# Fitting a nanobody to a DUF6197 family protein

A surface that mixes acidic, basic and aromatic side chains poses an awkward problem: a binder must cover the rings without leaving buried charges unpaired. The site on this DUF6197 family protein from *Mycolicibacterium phlei* was such a surface.

Target sequence: MTMQIPSALQVLEAASEILSDPARWHQGNYYSDDGEAYCSIGAIKKACRDMGCPAYWRTHADDLLREVLMEMYPDLDVPDVDHVSIAAWNDAPERLHEEVVAVFEKARALAAERGM

Starting nanobody: QVQLVESGGGLVQAGGSLRLSCAASGRLFDADAMGWFRQAQGKEREFVATIRFSRGRTYYTNSVKGRFTISRDDATNTVYLQMNSLKPEDTAIYYCAAREDGDTPDYDDEGKYDYWGQGTQVTVSS

Backbone model:
């Protein structure tokens, strides 16, 4: 059976919807202890699992988010997307939920622009 | 409660090959990188290789580059270490390790790994 791989845009749209409610956004582990909230990378993983693709990296949704983070947060000062930690960015104590919404919005726009 | 189980160790002559396997199990296994460390008798445990699941990027200690290849089977969540051109100095207990954080560097820092296997012995005879 050929594994279905959802598009990066489909994944980012679903993850954005999960994270649109601040009560469903989590800092710390990928998921909250009660399983009701998600960090940014956790939401991508959740969206992919819901679509039947637990190998989330094959969608490249996380790569697009890393590109957006490099652009919007130049102080990360990393050499390339492989060195962007979505988890560390998400868990920064100064991180606001509206920033998470904004990066996913931009990542969805990038995915649409690239036909991904 | 993630469990890592190594297999594929054994005795092999110098110049030979072995393939180690590490199977991960657990209800909520969320590791984003897995790798191998080794410990020779009387020595500190040292980094061998790690594969980051996103983008499949691999990292190796210098002494194994070109001889060892780490890979992952996406379908089974199994990580392999193909060891070619084995030398007596590769003799060690090989440990599989996994870390939840696949994004932060320091892949050679054993303190960054959250889960460990029991180890499998590799012995390379001359």
């Amino acid at each position: 059976m050929t594994m279905q791989i959802p598009s990066a845009l489909q994944v980012l749209e679903a993850a954005s919807e999960i994270l649109s409610d601040p009560a469903r956004w989590h800092q710390g582990n990928y998921y909250s202890d009660d399983g009701e909230a998600y960090c940014s990378i956790g939401a991508i993983k959740k969206a992919c699992r819901d679509m039947g693709c637990p190998a989330y990296w094959r969608t490249h949704a996380d790569d697009l988010l890393r590109e957006v983070l490099m652009e919007m947060y130049p102080d990360l000062d990393v050499p390339d997307v492989d060195h962007v930690s979505i988890a560390a960015w998400n868990d920064a104590p100064e991180r606001l939920h509206e920033e998470v919404v904004a990066v996913f919005e931009k990542a969805r726009a990038l995915a649409a622009e690239r036909g991904m | 409660q993630v469990q890592l189980v190594e297999s594929g160790g054994g005795l092999v002559q110098a110049g030979g090959s072995l393939r180690l396997s590490c199977a991960a199990s657990g209800r909520l296994f969320d590791a984003d990188a897995m790798g191998w460390f080794r410990q020779a008798q009387g020595k500190e445990r040292e980094f061998v290789a790690t594969i980051r699941f996103s983008r499949g990027r691999t990292y190796y200690t210098n002494s194994v580059k070109g001889r060892f290849t780490i890979s992952r089977d996406d379908a089974t969540n199994t990580v392999y270490l193909q060891m070619n051109s084995l030398k007596p100095e590769d003799t060690a207990i090989y440990y599989c390790a996994a870390r939840e954080d696949g994004d932060t560097p320091d892949y050679d820092d054993e303190g960054k790994y959250d889960y460990w296997g029991q180890g499998t012995q590799v012995t390379v005879s001359s």

All structures and effects described here were computed, and none was measured. Numbering is sequential along each chain, and residues belong to the nanobody unless labelled as the target's. Each candidate was compared with its parent sequence, the best design up to that point.

## Charged positions in the binding loops

The first candidate combined D32->N + R55->K, in CDR1 and CDR2. The starting design had no reliable placement on the target, so the original contacts were unknown. The candidate ranked lower and also lacked a dependable pose, leaving no structural explanation.

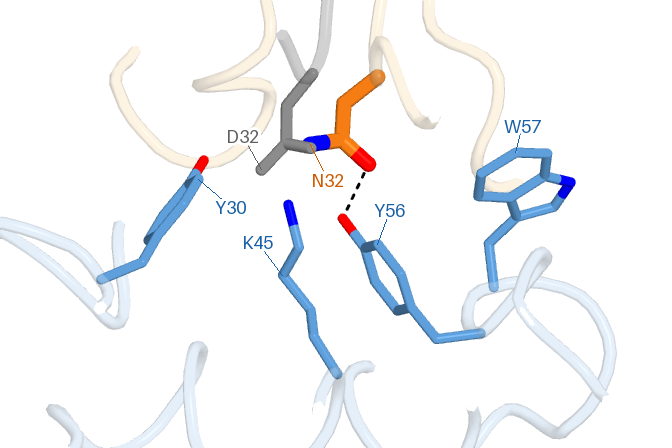
D32->N near target Y30, K45, Y56 and W57, with the old side chain gray, the new one orange and target residues blue. Dashes in these pictures mark polar contacts in a single prediction; a bond that most other predictions lack is treated as absent in the text.

R52->H + D101->L replaced charged residues in CDR2 and CDR3, again with unknown contacts. Computed binding was about the same and the placement stayed uncertain, so the starting sequence was kept.

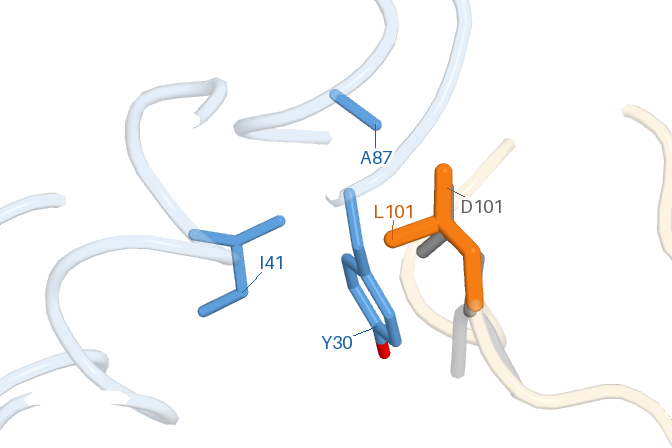
D101->L near target Y30, I41 and A87.

R27->E + R52->Y reversed a CDR1 charge and put a ring in CDR2. This candidate was predicted to bind better and became the parent sequence. A pose could now be assigned, but neither new residue touched the target consistently, so their contacts did not explain the gain.

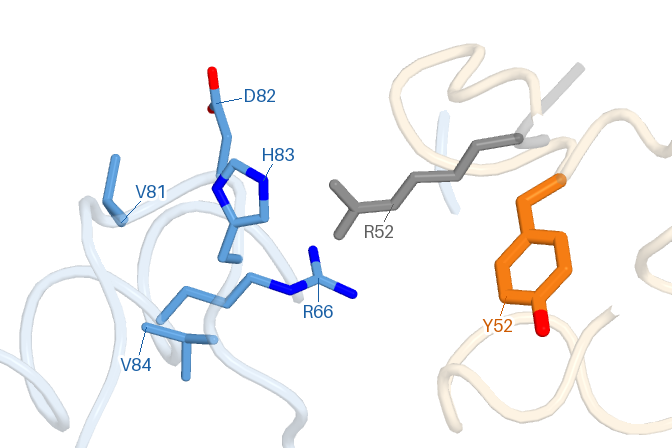
R52->Y near target R66 and V81 to V84.

## CDR1 and CDR2 at the tryptophan and acidic patch

In E27->R + F53->M + K112->N + D114->E, only F53 of CDR2 had held a steady contact, against target W57. Computed binding went down sharply, and the pose became unreliable. Losing the packing between two aromatic rings was a plausible cause, though the other mutations may have contributed.

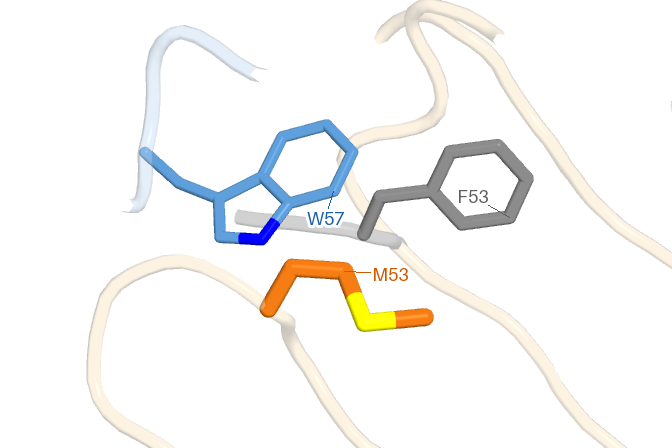
F53->M beside target W57.

S54->E + R55->Y altered neighbors in CDR2. S54 had hydrogen-bonded to target D62, while R55 had formed salt bridges with target D63 and D82. The predicted effect was strongly negative, with no trustworthy placement. Adding an acid while removing a positive charge probably set the loop against these carboxylates.

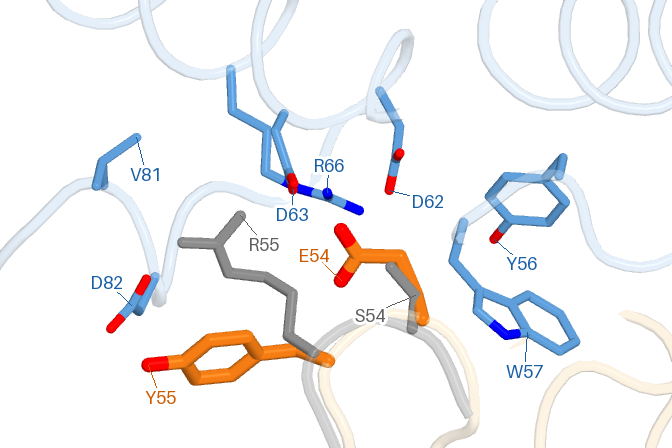
S54->E + R55->Y near target D62, D63, R66 and D82.

E27->R + L28->I + A31->T + Y52->R changed residues that had no stable contacts. The candidate ranked far higher and was carried forward. R52 hydrogen-bonded to the backbone of target D82, despite the like charge of target R66 nearby. T31 grazed target W57, and F29 gained packing against target M3, P54 and A55. With both original arginines restored, only I28 and T31 distinguished this sequence from the start, suggesting that one or both helped CDR1 present F29.

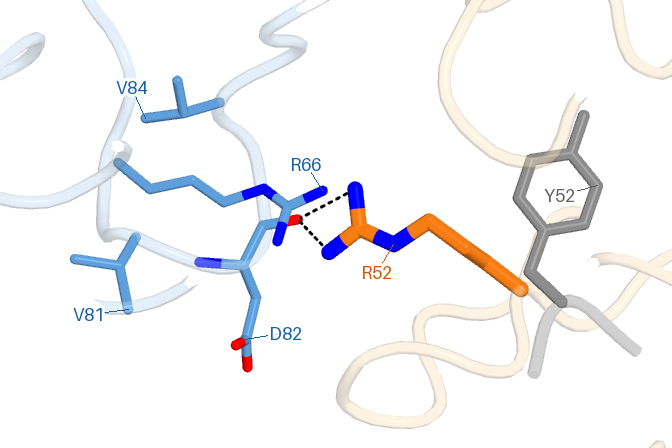
Y52->R near target R66, V81, D82 and V84.

Next came D32->E + R55->N. D32 had hydrogen-bonded to target Y30, paired with target K45 and rested against target Y56, while R55 had bridged target D63 and D82. Computed binding fell steeply. The nanobody shifted, leaving E32 against target W57 and N55 without a steady partner. The loss of salt bridges at both positions probably mattered.

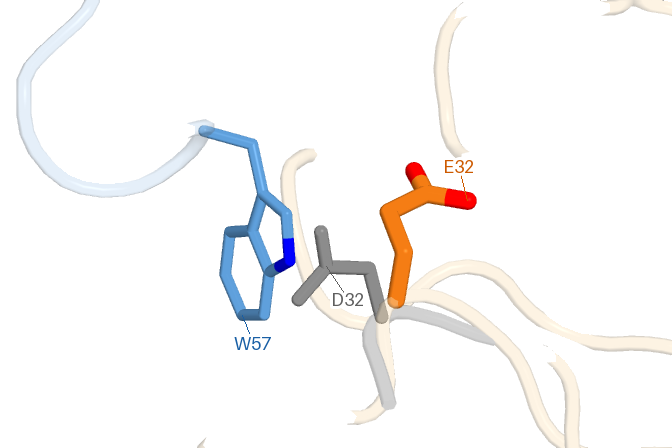
D32->E beside target W57.

## CDR3 and the edge of the interface

D108->P + D114->N removed two CDR3 acids, neither in lasting contact with the target. The predicted effect was positive, and both mutations were kept. The new residues made no lasting contact either, although framework D74 gained a backbone hydrogen bond to target R58. The benefit was presumably indirect, perhaps through a stiffer loop or less negative charge.

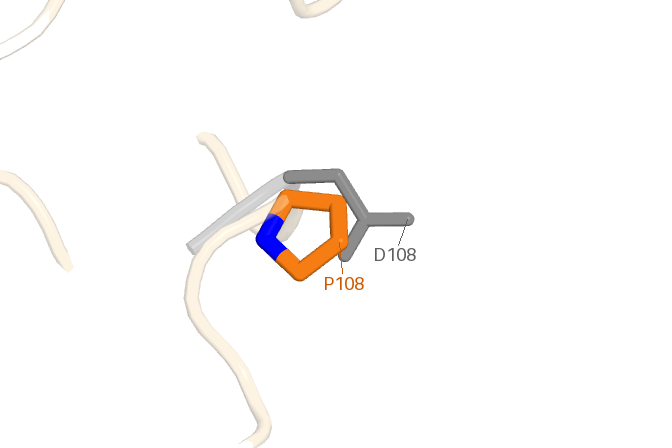
D108->P, with no target residue close enough to show.

T104->N changed a CDR3 residue that had lightly touched target S85 and A87. Computed binding went up, making this the parent sequence. N104 also brushed target Y30 and D91, and S54 gained a hydrogen bond to target D63 as R55 lost its salt bridge there. The longer amide may have suited this partly polar edge, although its contacts remained faint.

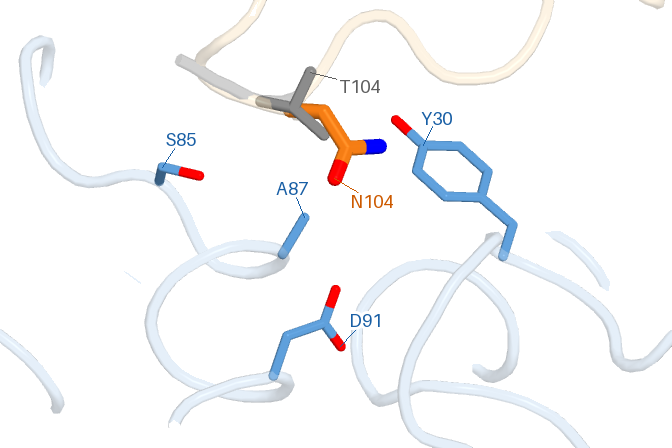
T104->N near target Y30, S85, A87 and D91.

## Packing by CDR3 and CDR1

T31->V + G102->A + P105->G + P108->D spanned two loops. T31 had grazed target W57, the G102 backbone had hydrogen-bonded to target Y30, and P105 had lain against target A88; P108 had no regular partner. The candidate was predicted to bind far worse. A102 lacked the hydrogen bond and G105 lacked the packing. Because glycine permits unusual backbone angles and proline restricts them, these replacements may have reshaped CDR3.

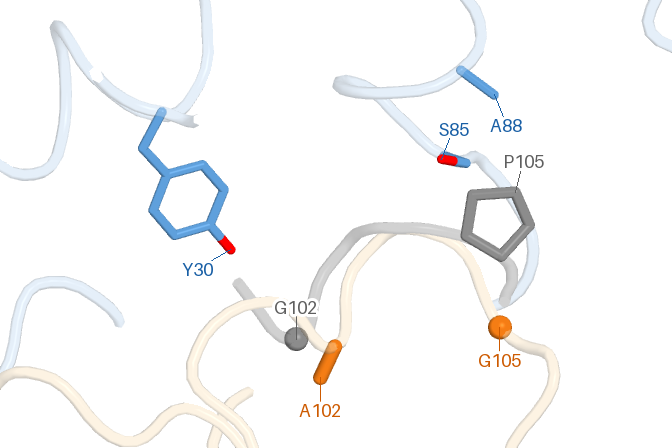
G102->A + P105->G near target Y30, S85 and A88.

T31->V + G102->A + P105->D + P108->D altered the same contacts, this time with an acid at position 105. It ranked far below the parent sequence. The same CDR3 interactions disappeared, and F29 lost its packing against target M3, A55 and W57, suggesting disruption in both loops.

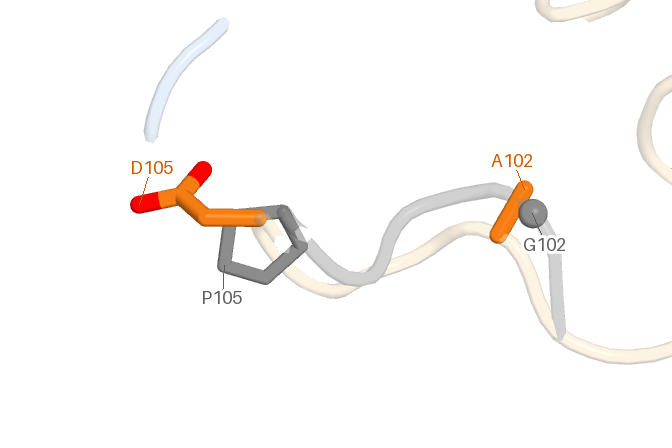
G102->A + P105->D, with no target residue near enough to draw.

I28->T + T31->V was confined to CDR1, where I28 had no steady contact and T31 only skimmed target W57. The predicted effect was large and negative. Neither replacement engaged the target, and F29 left target M3, A55 and W57 while gaining target R49. This supported the inference that residues with little contact of their own positioned F29.

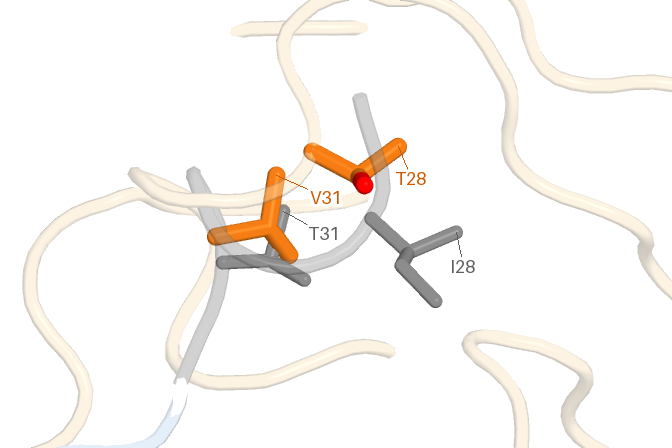
I28->T + T31->V, with no target residue within drawing range.

## CDR1 and CDR2 around the target's rings

I28->L + T31->I + R55->F + G111->S involved all three loops. R55 had lain against target D63 and paired with target D82, T31 had brushed target W57, and the others had no stable contacts. Computed binding went far down. In a shifted pose, the I31 backbone hydrogen-bonded to target W57 and F55 met target H60 and D63. These contacts apparently could not offset the lost salt bridge and the departure of F29 from target M3 and W57.

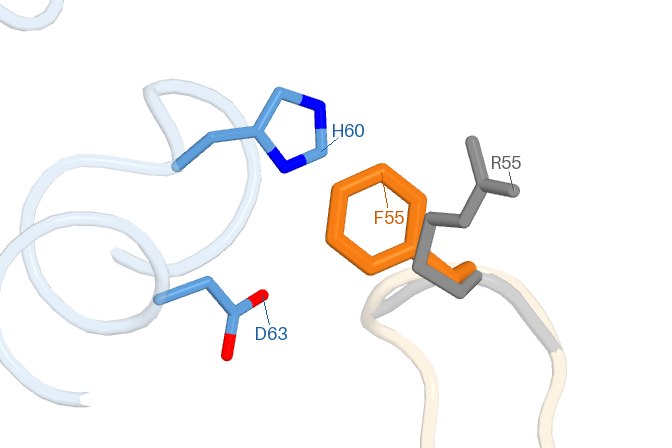
R55->F near target H60 and D63.

D32->Q + F53->L changed two residues that had rested against target W57, with D32 also hydrogen-bonding to target Y30 and Y56. The candidate ranked much lower and could not be placed reliably. A longer, neutral side chain at 32, the missing ring at 53, or both may have spoiled the fit.

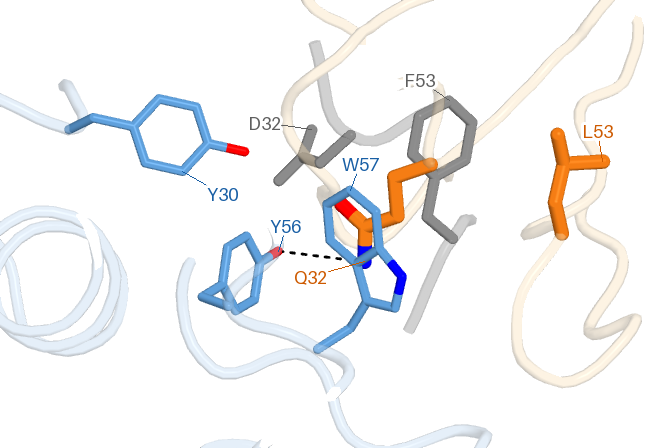
D32->Q + F53->L near target Y30, Y56 and W57.

F53->D + R57->E introduced two acids into CDR2. F53 had contacted target W57, while R57 had lain along target D82 and H83, hydrogen-bonding to the histidine. This candidate was predicted to bind much worse and had no dependable pose. Lost aromatic packing and repulsion from target D82 were likely reasons.

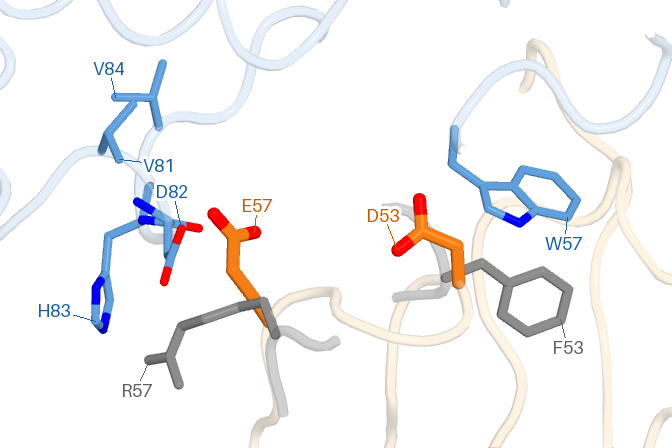
F53->D + R57->E near target W57, D82 and H83.

## The whole interface

The best design carried L28->I + A31->T + T104->N + D108->P + D114->N. It ranked far above the start, and its interface was predicted with confidence.

Final nanobody: QVQLVESGGGLVQAGGSLRLSCAASGRIFDTDAMGWFRQAQGKEREFVATIRFSRGRTYYTNSVKGRFTISRDDATNTVYLQMNSLKPEDTAIYYCAAREDGDNPDYPDEGKYNYWGQGTQVTVSS

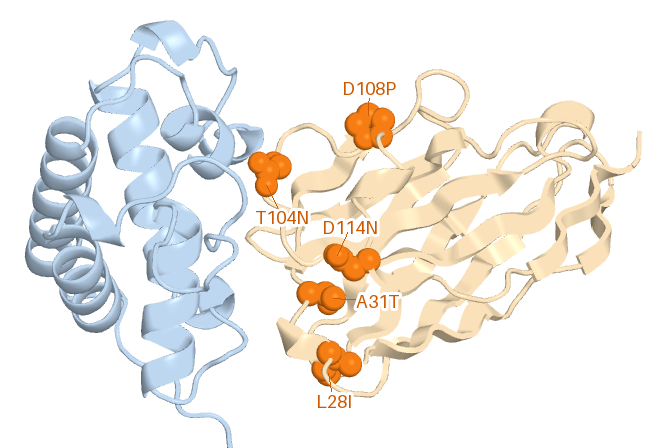
The final complex, with the target pale blue, the nanobody pale orange and side chains that differ from the start as orange spheres.

The predictions favored aromatic rings at 29 and 53 against target W57, with I28 and T31 apparently supporting F29. They favored a short acid at 32 for target Y30 and Y56, a small hydrogen-bond donor at 54 for target D62 and D63, and arginines at 52, 55 and 57 around target D82. Aspartates 30, 74 and 103, never varied, paired with target R49, R58 and R66, respectively. In CDR3, the preferred sequence kept G102 and P105 in contact, with an amide at 104 and neutral residues at 108 and 114.

The predictions disfavored new acids in CDR2, loss of F53 or R55, nonpolar replacements for T31, and substitution of D32, G102 or P105. Since only T104->N was tested alone, these cautions rested on groups of mutations.